The target is a PqqD family protein from Paenibacillus.

Target sequence: MMYKLNARDFGWNKIDEDFVVFTMTDEKYHVFNETAKDLFEFIHVHEGCSIDDINNYFKQNYEIENQEQLSQDIKILLEQMQQIGMLYEIS

Starting nanobody, numbered sequentially along its chain: DVQLQESGGGLVQAGGSLRLSCAASGSDNSLMNRGWWRQAPGKEREFVARINSSPKTKLADSVKGRFTISIDSAENTLALQMNRLKPEDTAVYYCFANLITIYWGQGTQVTVSS

Computed backbone of the complex, before any changes:
Amino acid sequence: MMYKLNARDFGWNKIDEDFVVFTMTDEKYHVFNETAKDLFEFIHVHEGCSIDDINNYFKQNYEIENQEQLSQDIKILLEQMQQIGMLYEIS
Amino acid sequence: DVQLQESGGGLVQAGGSLRLSCAASGSDNSLMNRGWWRQAPGKEREFVARINSSPKTKLADSVKGRFTISIDSAENTLALQMNRLKPEDTAVYYCFANLITIYWGQGTQVTVSS
Repeated sequence: MMYKLNARDFGWNKIDEDFVVFTMTDEKYHVFNETAKDLFEFIHVHEGCSIDDINNYFKQNYEIENQEQLSQDIKILLEQMQQIGMLYEIS
Repeated sequence: DVQLQESGGGLVQAGGSLRLSCAASGSDNSLMNRGWWRQAPGKEREFVARINSSPKTKLADSVKGRFTISIDSAENTLALQMNRLKPEDTAVYYCFANLITIYWGQGTQVTVSS
């Protein structure tokens, strides 16, 4: 399972420490925290990545005690980014 | 969605302390930032404090050394300990949670009398 960005369907800008995303799907502004920005940048730099790549990255870079909850929360975040039109799944 | 509810506000004399709490209903995402903003009458909303998932904290310069932000793991609630309160700390305090959008509480009044 691979995730890729819909680069033509959104724009972004950095305003101070905030990462602001405008999505064409719902024509709304979203304010990403640093974790959501980190996930976006990871997918962007790798030009697509698997769920395993994402999970391994977060396990190595985030000090979260409950690793199963971390993996579930990452999946929820990916689903939210899909729902606003920023990314899609491919096999 | 996440719903947020503040508690612990009230009236206190200058130099006193208050502890605010923020309960989240619904499924929390462990990756959210959580924190507090405040708004005094006739002024813009201003940042007070946040804590992230690492957890690392950030406080506004005006409250450093006086306020502490934390997560109560037993209650899964966000707390703001406010010490050595000053009249200029009088405001409505709003908790927030943020991952790809910002959720706000309804606010709790803090009034610091001279």

Every structure and binding effect described here is a computational prediction, not a measurement.

## Trial 1: positions 30 and 100

Together, p.Ser30Asn in CDR1 and p.Ile100Met in CDR3 are predicted to be harmless but no improvement, so the starting design remains the incumbent. Asn30 keeps one of serine's two hydrogen bonds to target Asp73. Met100 retains isoleucine's contacts and adds target Leu77 and Met81, suggesting room for a flexible hydrophobic chain. Elsewhere, binder Lys58 loses its salt bridge to target Glu17.

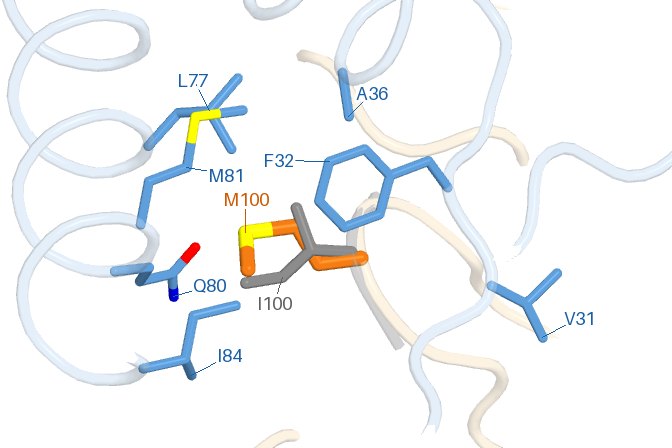
The p.Ile100Met site, with the old side chain gray, the new one orange, and target residues including Phe32, Leu77 and Met81 blue. Here and below, any dashes link polar atoms that lie close in one sampled model; a bond that most other predictions lack is treated as absent in the text.

## Trial 2: positions 29 and 100

Combining p.Asn29Phe in CDR1 with p.Ile100Val gives a far poorer predicted binder. It cannot be placed reliably on the target, so its contacts are unknown. Phenylalanine cannot reproduce Asn29's side-chain hydrogen bond to the backbone of target Asp73, but either mutation could be responsible.

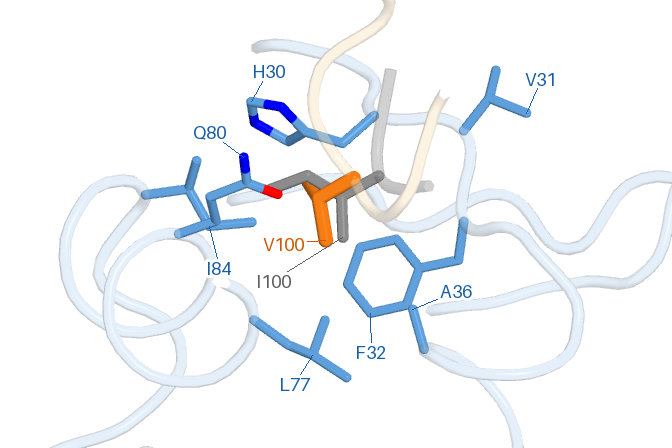
The p.Ile100Val site beside target Phe32, Gln80 and Ile84.

## Trial 3: positions 30, 53 and 100

The set p.Ser30Asp, p.Ser53Leu and p.Ile100Val is predicted to be harmful. Asp30 brings a negative charge close to target Asp73. The shorter Val100 loses contact with target Ile84 and the backbone hydrogen bond to Val31. These costs probably outweigh the new packing of Leu53, in CDR2, against target Tyr62 and Ile64.

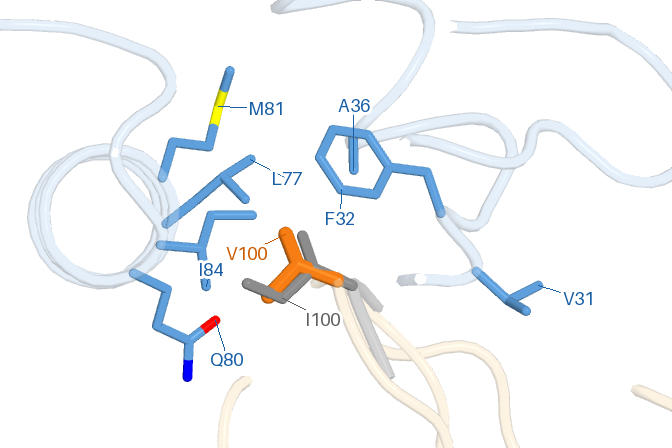
A view of p.Ile100Val with target Val31, Phe32, Gln80 and Ile84.

## Trial 4: position 33

On its own, p.Asn33Asp in CDR1 is predicted to be helpful, and the variant becomes the incumbent. Binder Asp33 still rests against target Asn33 but gives up the hydrogen bond to target Glu34. Binder Asn52 also loses its bond to Glu34, and Lys58 its salt bridge. These losses do not explain the improvement.

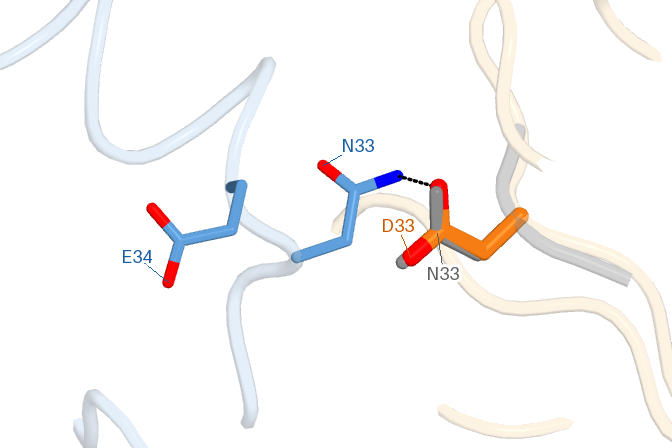
The binder's p.Asn33Asp beside target Asn33 and Glu34.

## Trial 5: position 100

With p.Ile100Gln, the nanobody is a much poorer predicted binder. Glutamine still touches target Phe32 and Gln80 and adds Leu77, but the backbone hydrogen bond to target Val31 disappears. A polar amide probably pays a price for shedding water among these largely hydrophobic neighbors.

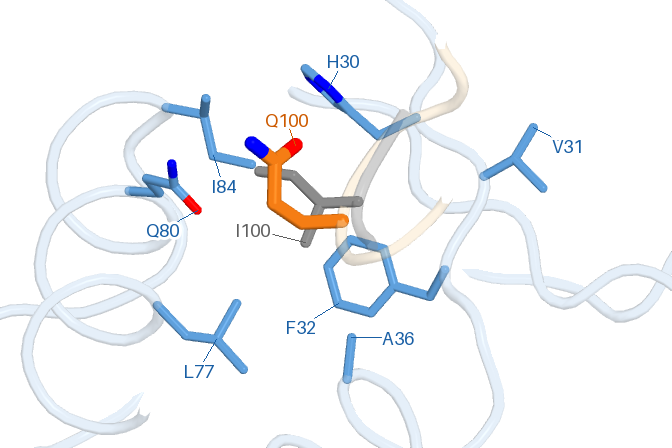
The p.Ile100Gln site among target Val31, Phe32, Leu77 and Gln80.

## Trial 6: positions 33, 54 and 101

Introducing p.Asp33Pro, p.Ser54Phe and p.Thr101Asn, one in each CDR, is predicted to be very harmful. Pro33 loses contact with target Asn33, Phe54 settles against target Phe58, Tyr62 and Leu70, and Asn101 trades a backbone bond with target Val31 for a hydrogen bond to His30. The nanobody shifts, gaining salt bridges while its Asn29 and Ser30 lose bonds to target Asp73. The new contacts apparently cannot offset that disruption.

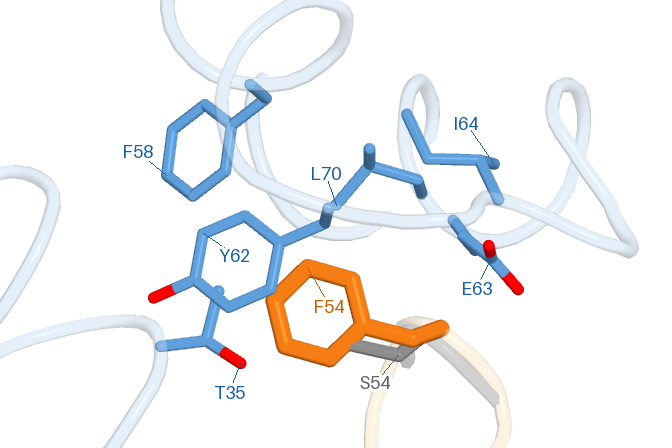
The p.Ser54Phe site near target Phe58, Tyr62 and Leu70, with the old binder overlaid on the new pose.

## Trial 7: positions 30 and 31

Pairing p.Ser30Asp with p.Leu31Gly in CDR1 yields a far poorer predicted binder. No dependable model of the complex emerges. In the incumbent, Leu31 nestles against target Thr35, Asp73 and Ile74. Glycine would remove that packing, while Asp30 could repel Asp73.

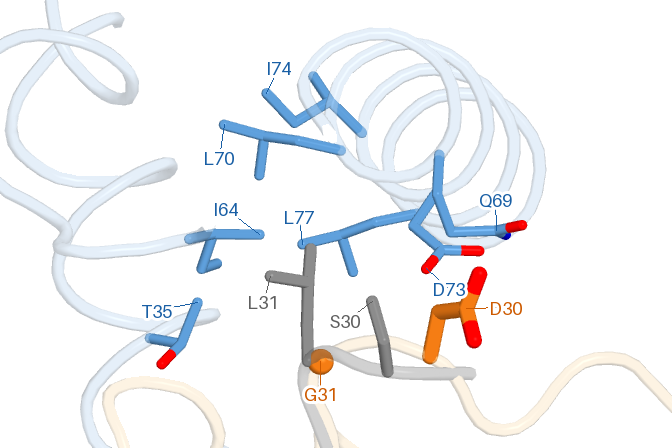
Mutations p.Leu31Gly and p.Ser30Asp near target Thr35, Asp73 and Ile74, with the variant overlaid on the earlier design's pose.

## Trial 8: positions 33, 54 and 99

Mutations p.Asp33Thr, p.Ser54Gly and p.Leu99Ser are jointly predicted to be very harmful. Thr33 adds a hydrogen bond to target Asn33, and Gly54 gives up only a marginal contact. In CDR3, Ser99 loses leucine's packing against target Leu77, and binder Ile100 and Thr101 lose their backbone bonds to target Val31. A loosened CDR3 is the likeliest cause, though no mutation is isolated.

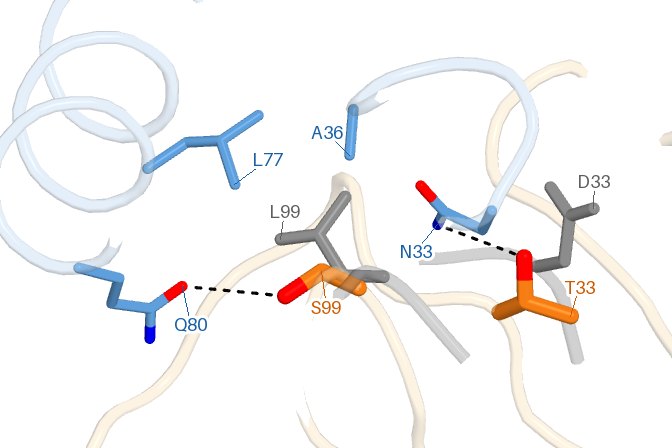
Mutations p.Leu99Ser and p.Asp33Thr with target Asn33, Ala36, Leu77 and Gln80.

## Trial 9: positions 99 and 100

The variant carrying p.Leu99Glu and p.Ile100Leu is a much poorer predicted binder. Both positions keep their backbone bonds, and Leu100 also reaches target Leu77 and Met81. However, Glu99 puts a carboxylate where leucine met the hydrophobic Leu77, a plausible mismatch. Binder Asn29 also loses its hydrogen bond to target Asp73.

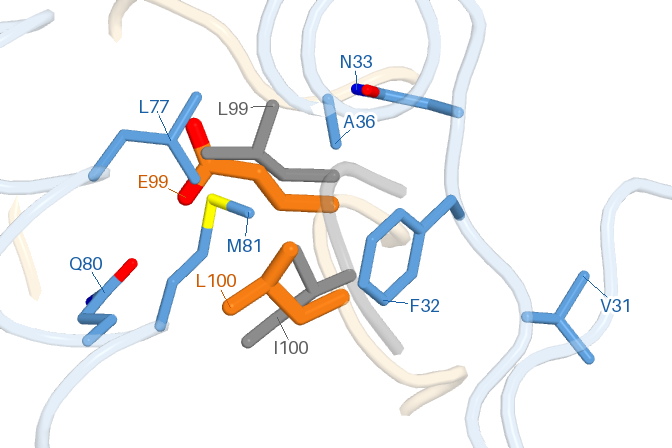
Mutations p.Ile100Leu and p.Leu99Glu among target Phe32, Asn33, Leu77 and Met81.

## Trial 10: positions 29, 100 and 101

Taken together, p.Asn29Tyr, p.Ile100Trp and p.Thr101Val are predicted to be severely harmful. The variant's placement is too uncertain to assign contacts. Bulky rings may fit poorly where Asn29 met target Asp73 and Ile100 met target Phe32 and Gln80, but this is conjecture.

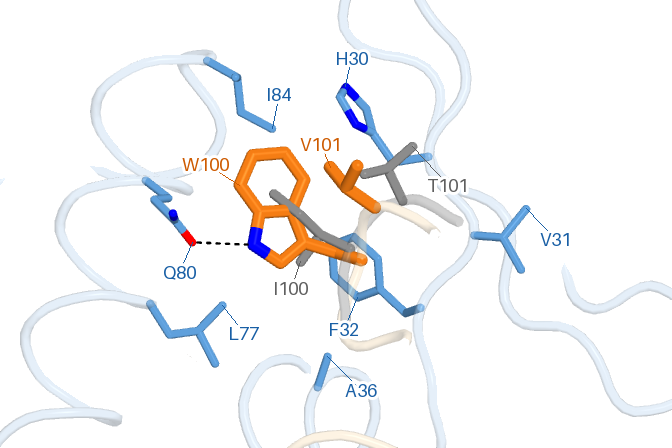
Mutations p.Ile100Trp and p.Thr101Val near target His30, Val31, Phe32 and Gln80.

## Trial 11: position 99

The single mutation p.Leu99Phe makes a far poorer predicted binder. The ring touches more of the target, adding Thr35, Asp73 and Ile76 to Leu77. Yet binder Ile100 and Thr101 lose their backbone bonds to target Val31, and Asn29 its bond to target Asp73. The extra bulk seems to disturb the neighboring hydrogen bonds.

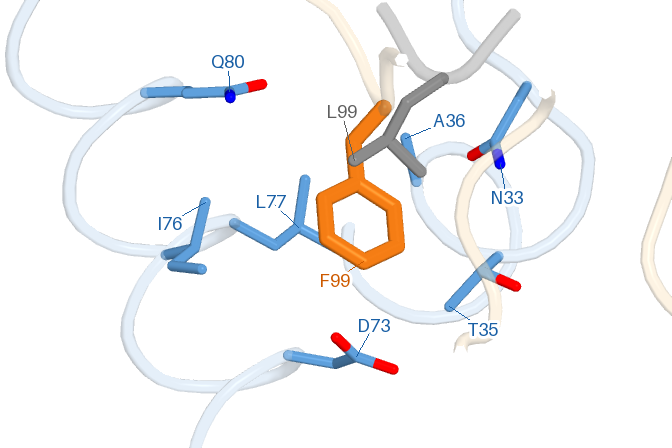
The p.Leu99Phe site with target Thr35, Asp73, Ile76 and Leu77.

## Trial 12: positions 101 and 102

In CDR3, p.Thr101Asn and p.Ile102Val give a better predicted binder, and both join Asp33 in the incumbent. Asn101 keeps the backbone bond to target Val31 and adds a hydrogen bond to His30 on the same strand. Val102 lies against Val31 as isoleucine did. The added bond may explain the gain, although valine could also contribute.

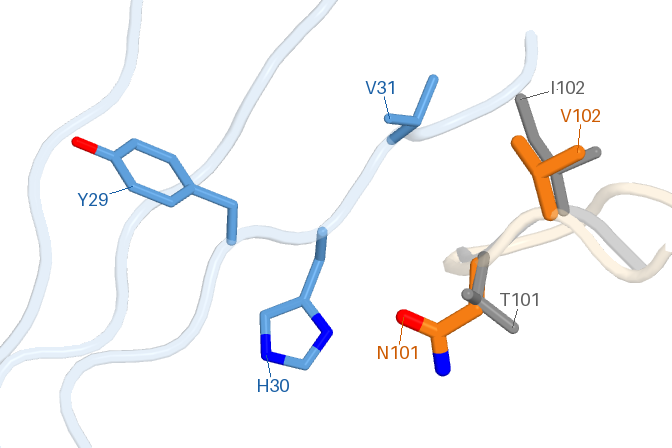
Mutations p.Thr101Asn and p.Ile102Val beside target Tyr29, His30 and Val31.

## Trial 13: positions 31, 33 and 53

The combination of p.Leu31His, p.Asp33Asn and p.Ser53Leu is predicted to be highly harmful. No trustworthy arrangement of the two proteins is found. The more polar histidine may suit leucine's place against target Thr35 and Ile74 poorly, and restoring binder Asn33 reverses an earlier gain.

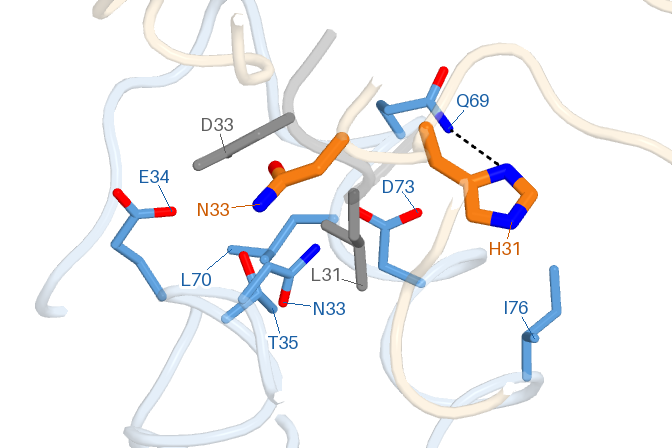
Mutations p.Leu31His and p.Asp33Asn near target Asn33, Glu34, Thr35 and Asp73.

## Trial 14: positions 29, 30 and 98

Applying p.Asn29Asp, p.Ser30Tyr and p.Asn98Arg produces a much poorer predicted binder. Asp29 replaces a hydrogen bond to target Asp73 with a nearby like charge. Tyr30 reaches target Ile64 and Gln69 but loses serine's side-chain bond to Asp73. In CDR3, Arg98, Ile100 and Val102 lose bonds or packing with target Val31, so both loops may contribute.

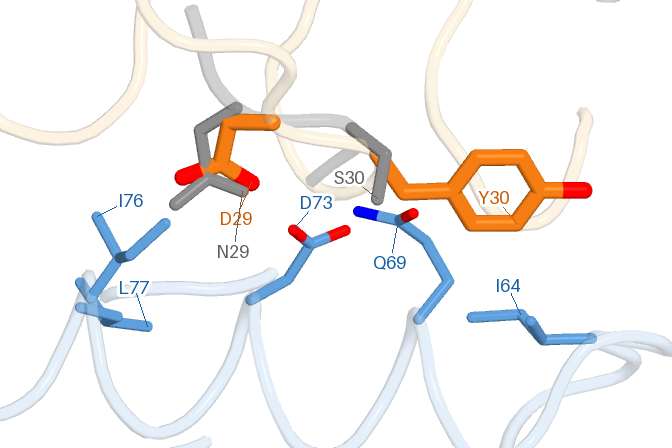
Mutations p.Ser30Tyr and p.Asn29Asp with target Ile64, Gln69 and Asp73.

## Trial 15: positions 53, 54 and 101

As a group, p.Ser53Gly, p.Ser54Tyr and p.Asn101Asp are predicted to be helpful, and all three enter the incumbent. Both CDR2 serines only grazed the target. Gly53 makes no stable contact, but Tyr54 lies against target Tyr62, Asn66 and Leu70 and hydrogen-bonds to Asp73 and the Leu70 backbone. Asp101 preserves the bonds to target His30 and Val31.

Binder Arg50 gains a salt bridge to target Glu34, and Lys56 engages target Asn61 and Tyr62, while Ser30 loses a bond to Asp73. Tyrosine's ring and hydroxyl plausibly suit this partly hydrophobic, partly polar patch, but the credit cannot be divided among the mutations.

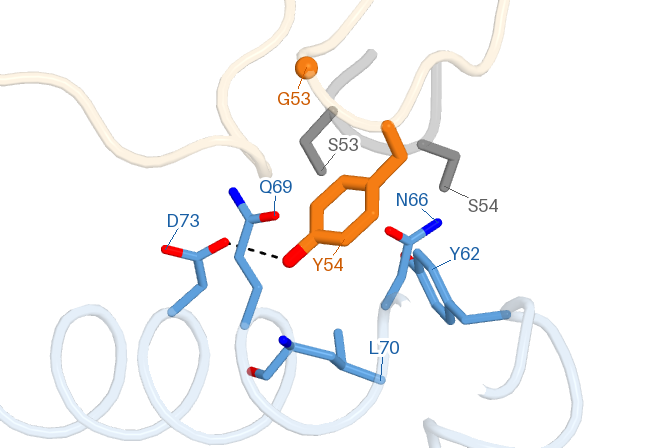
Mutations p.Ser54Tyr and p.Ser53Gly near target Tyr62, Asn66, Leu70 and Asp73, with the old binder overlaid on the new pose.

## Trial 16: position 99

Tested on this incumbent, p.Leu99Phe is predicted to be harmful. Phe99 keeps leucine's contacts and adds target Gln80. Binder Leu31 gains target Leu70, but Tyr54 exchanges target Tyr62 and Asn66 for Ile64, and Lys56 loses its bond to target Asn61. As in trial 11, the ring appears to gain local packing at a cost elsewhere.

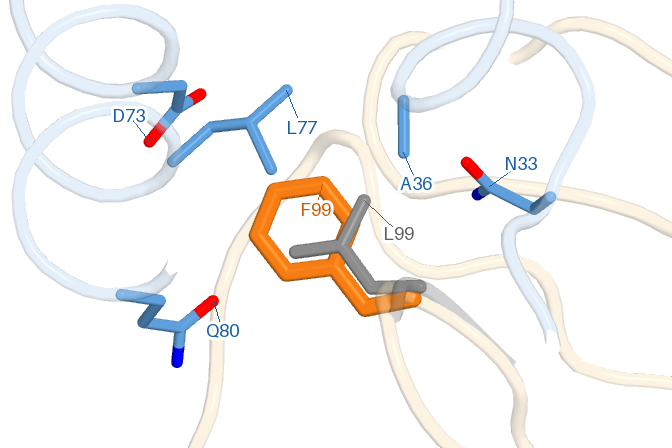
The p.Leu99Phe site beside target Asn33, Leu77 and Gln80.

## The resulting design

The best design, from trial 15, carries p.Asn33Asp, p.Ser53Gly, p.Ser54Tyr, p.Thr101Asp and p.Ile102Val. It is a far better predicted binder than the starting nanobody, with a confidently modelled interface.

Final sequence: DVQLQESGGGLVQAGGSLRLSCAASGSDNSLMDRGWWRQAPGKEREFVARINGYPKTKLADSVKGRFTISIDSAENTLALQMNRLKPEDTAVYYCFANLIDVYWGQGTQVTVSS

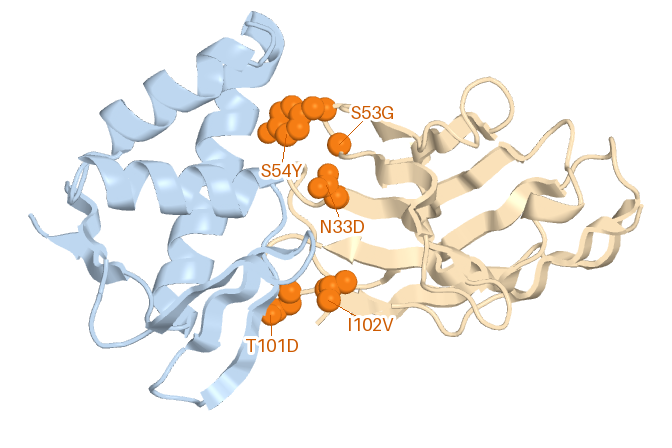
The whole final complex, with the target pale blue, the binder pale orange, and side chains that differ from the start as orange spheres.

## What this target wants

The predictions favor a CDR3 whose residues 98 to 101 hydrogen-bond along target His30, Val31 and Asn33. Binder position 99 prefers leucine against target Leu77. Position 100 suits a medium hydrophobic chain, isoleucine or perhaps methionine, against target Phe32, Gln80 and Ile84. Asparagine or aspartate at 101 reaches His30, alongside valine at 102.

In CDR1, the predictions favor Asn29 and a small, neutral polar residue at 30 beside target Asp73, Leu31 for packing, and aspartate at 33. In CDR2, they favor Tyr54, accompanied by Gly53, against target Tyr62 and Leu70, with support from binder Arg50 and Lys56.

The clearest things to avoid are phenylalanine at binder position 99 and glutamine at 100, each tested alone. Combined mutations also argue, less directly, against acidic or aromatic residues at 29 and 30, replacing Leu31, and small polar or acidic residues at 99. Extra contacts are generally not favored when they cost the hydrogen bonds to the backbone of target Val31 or Asp73.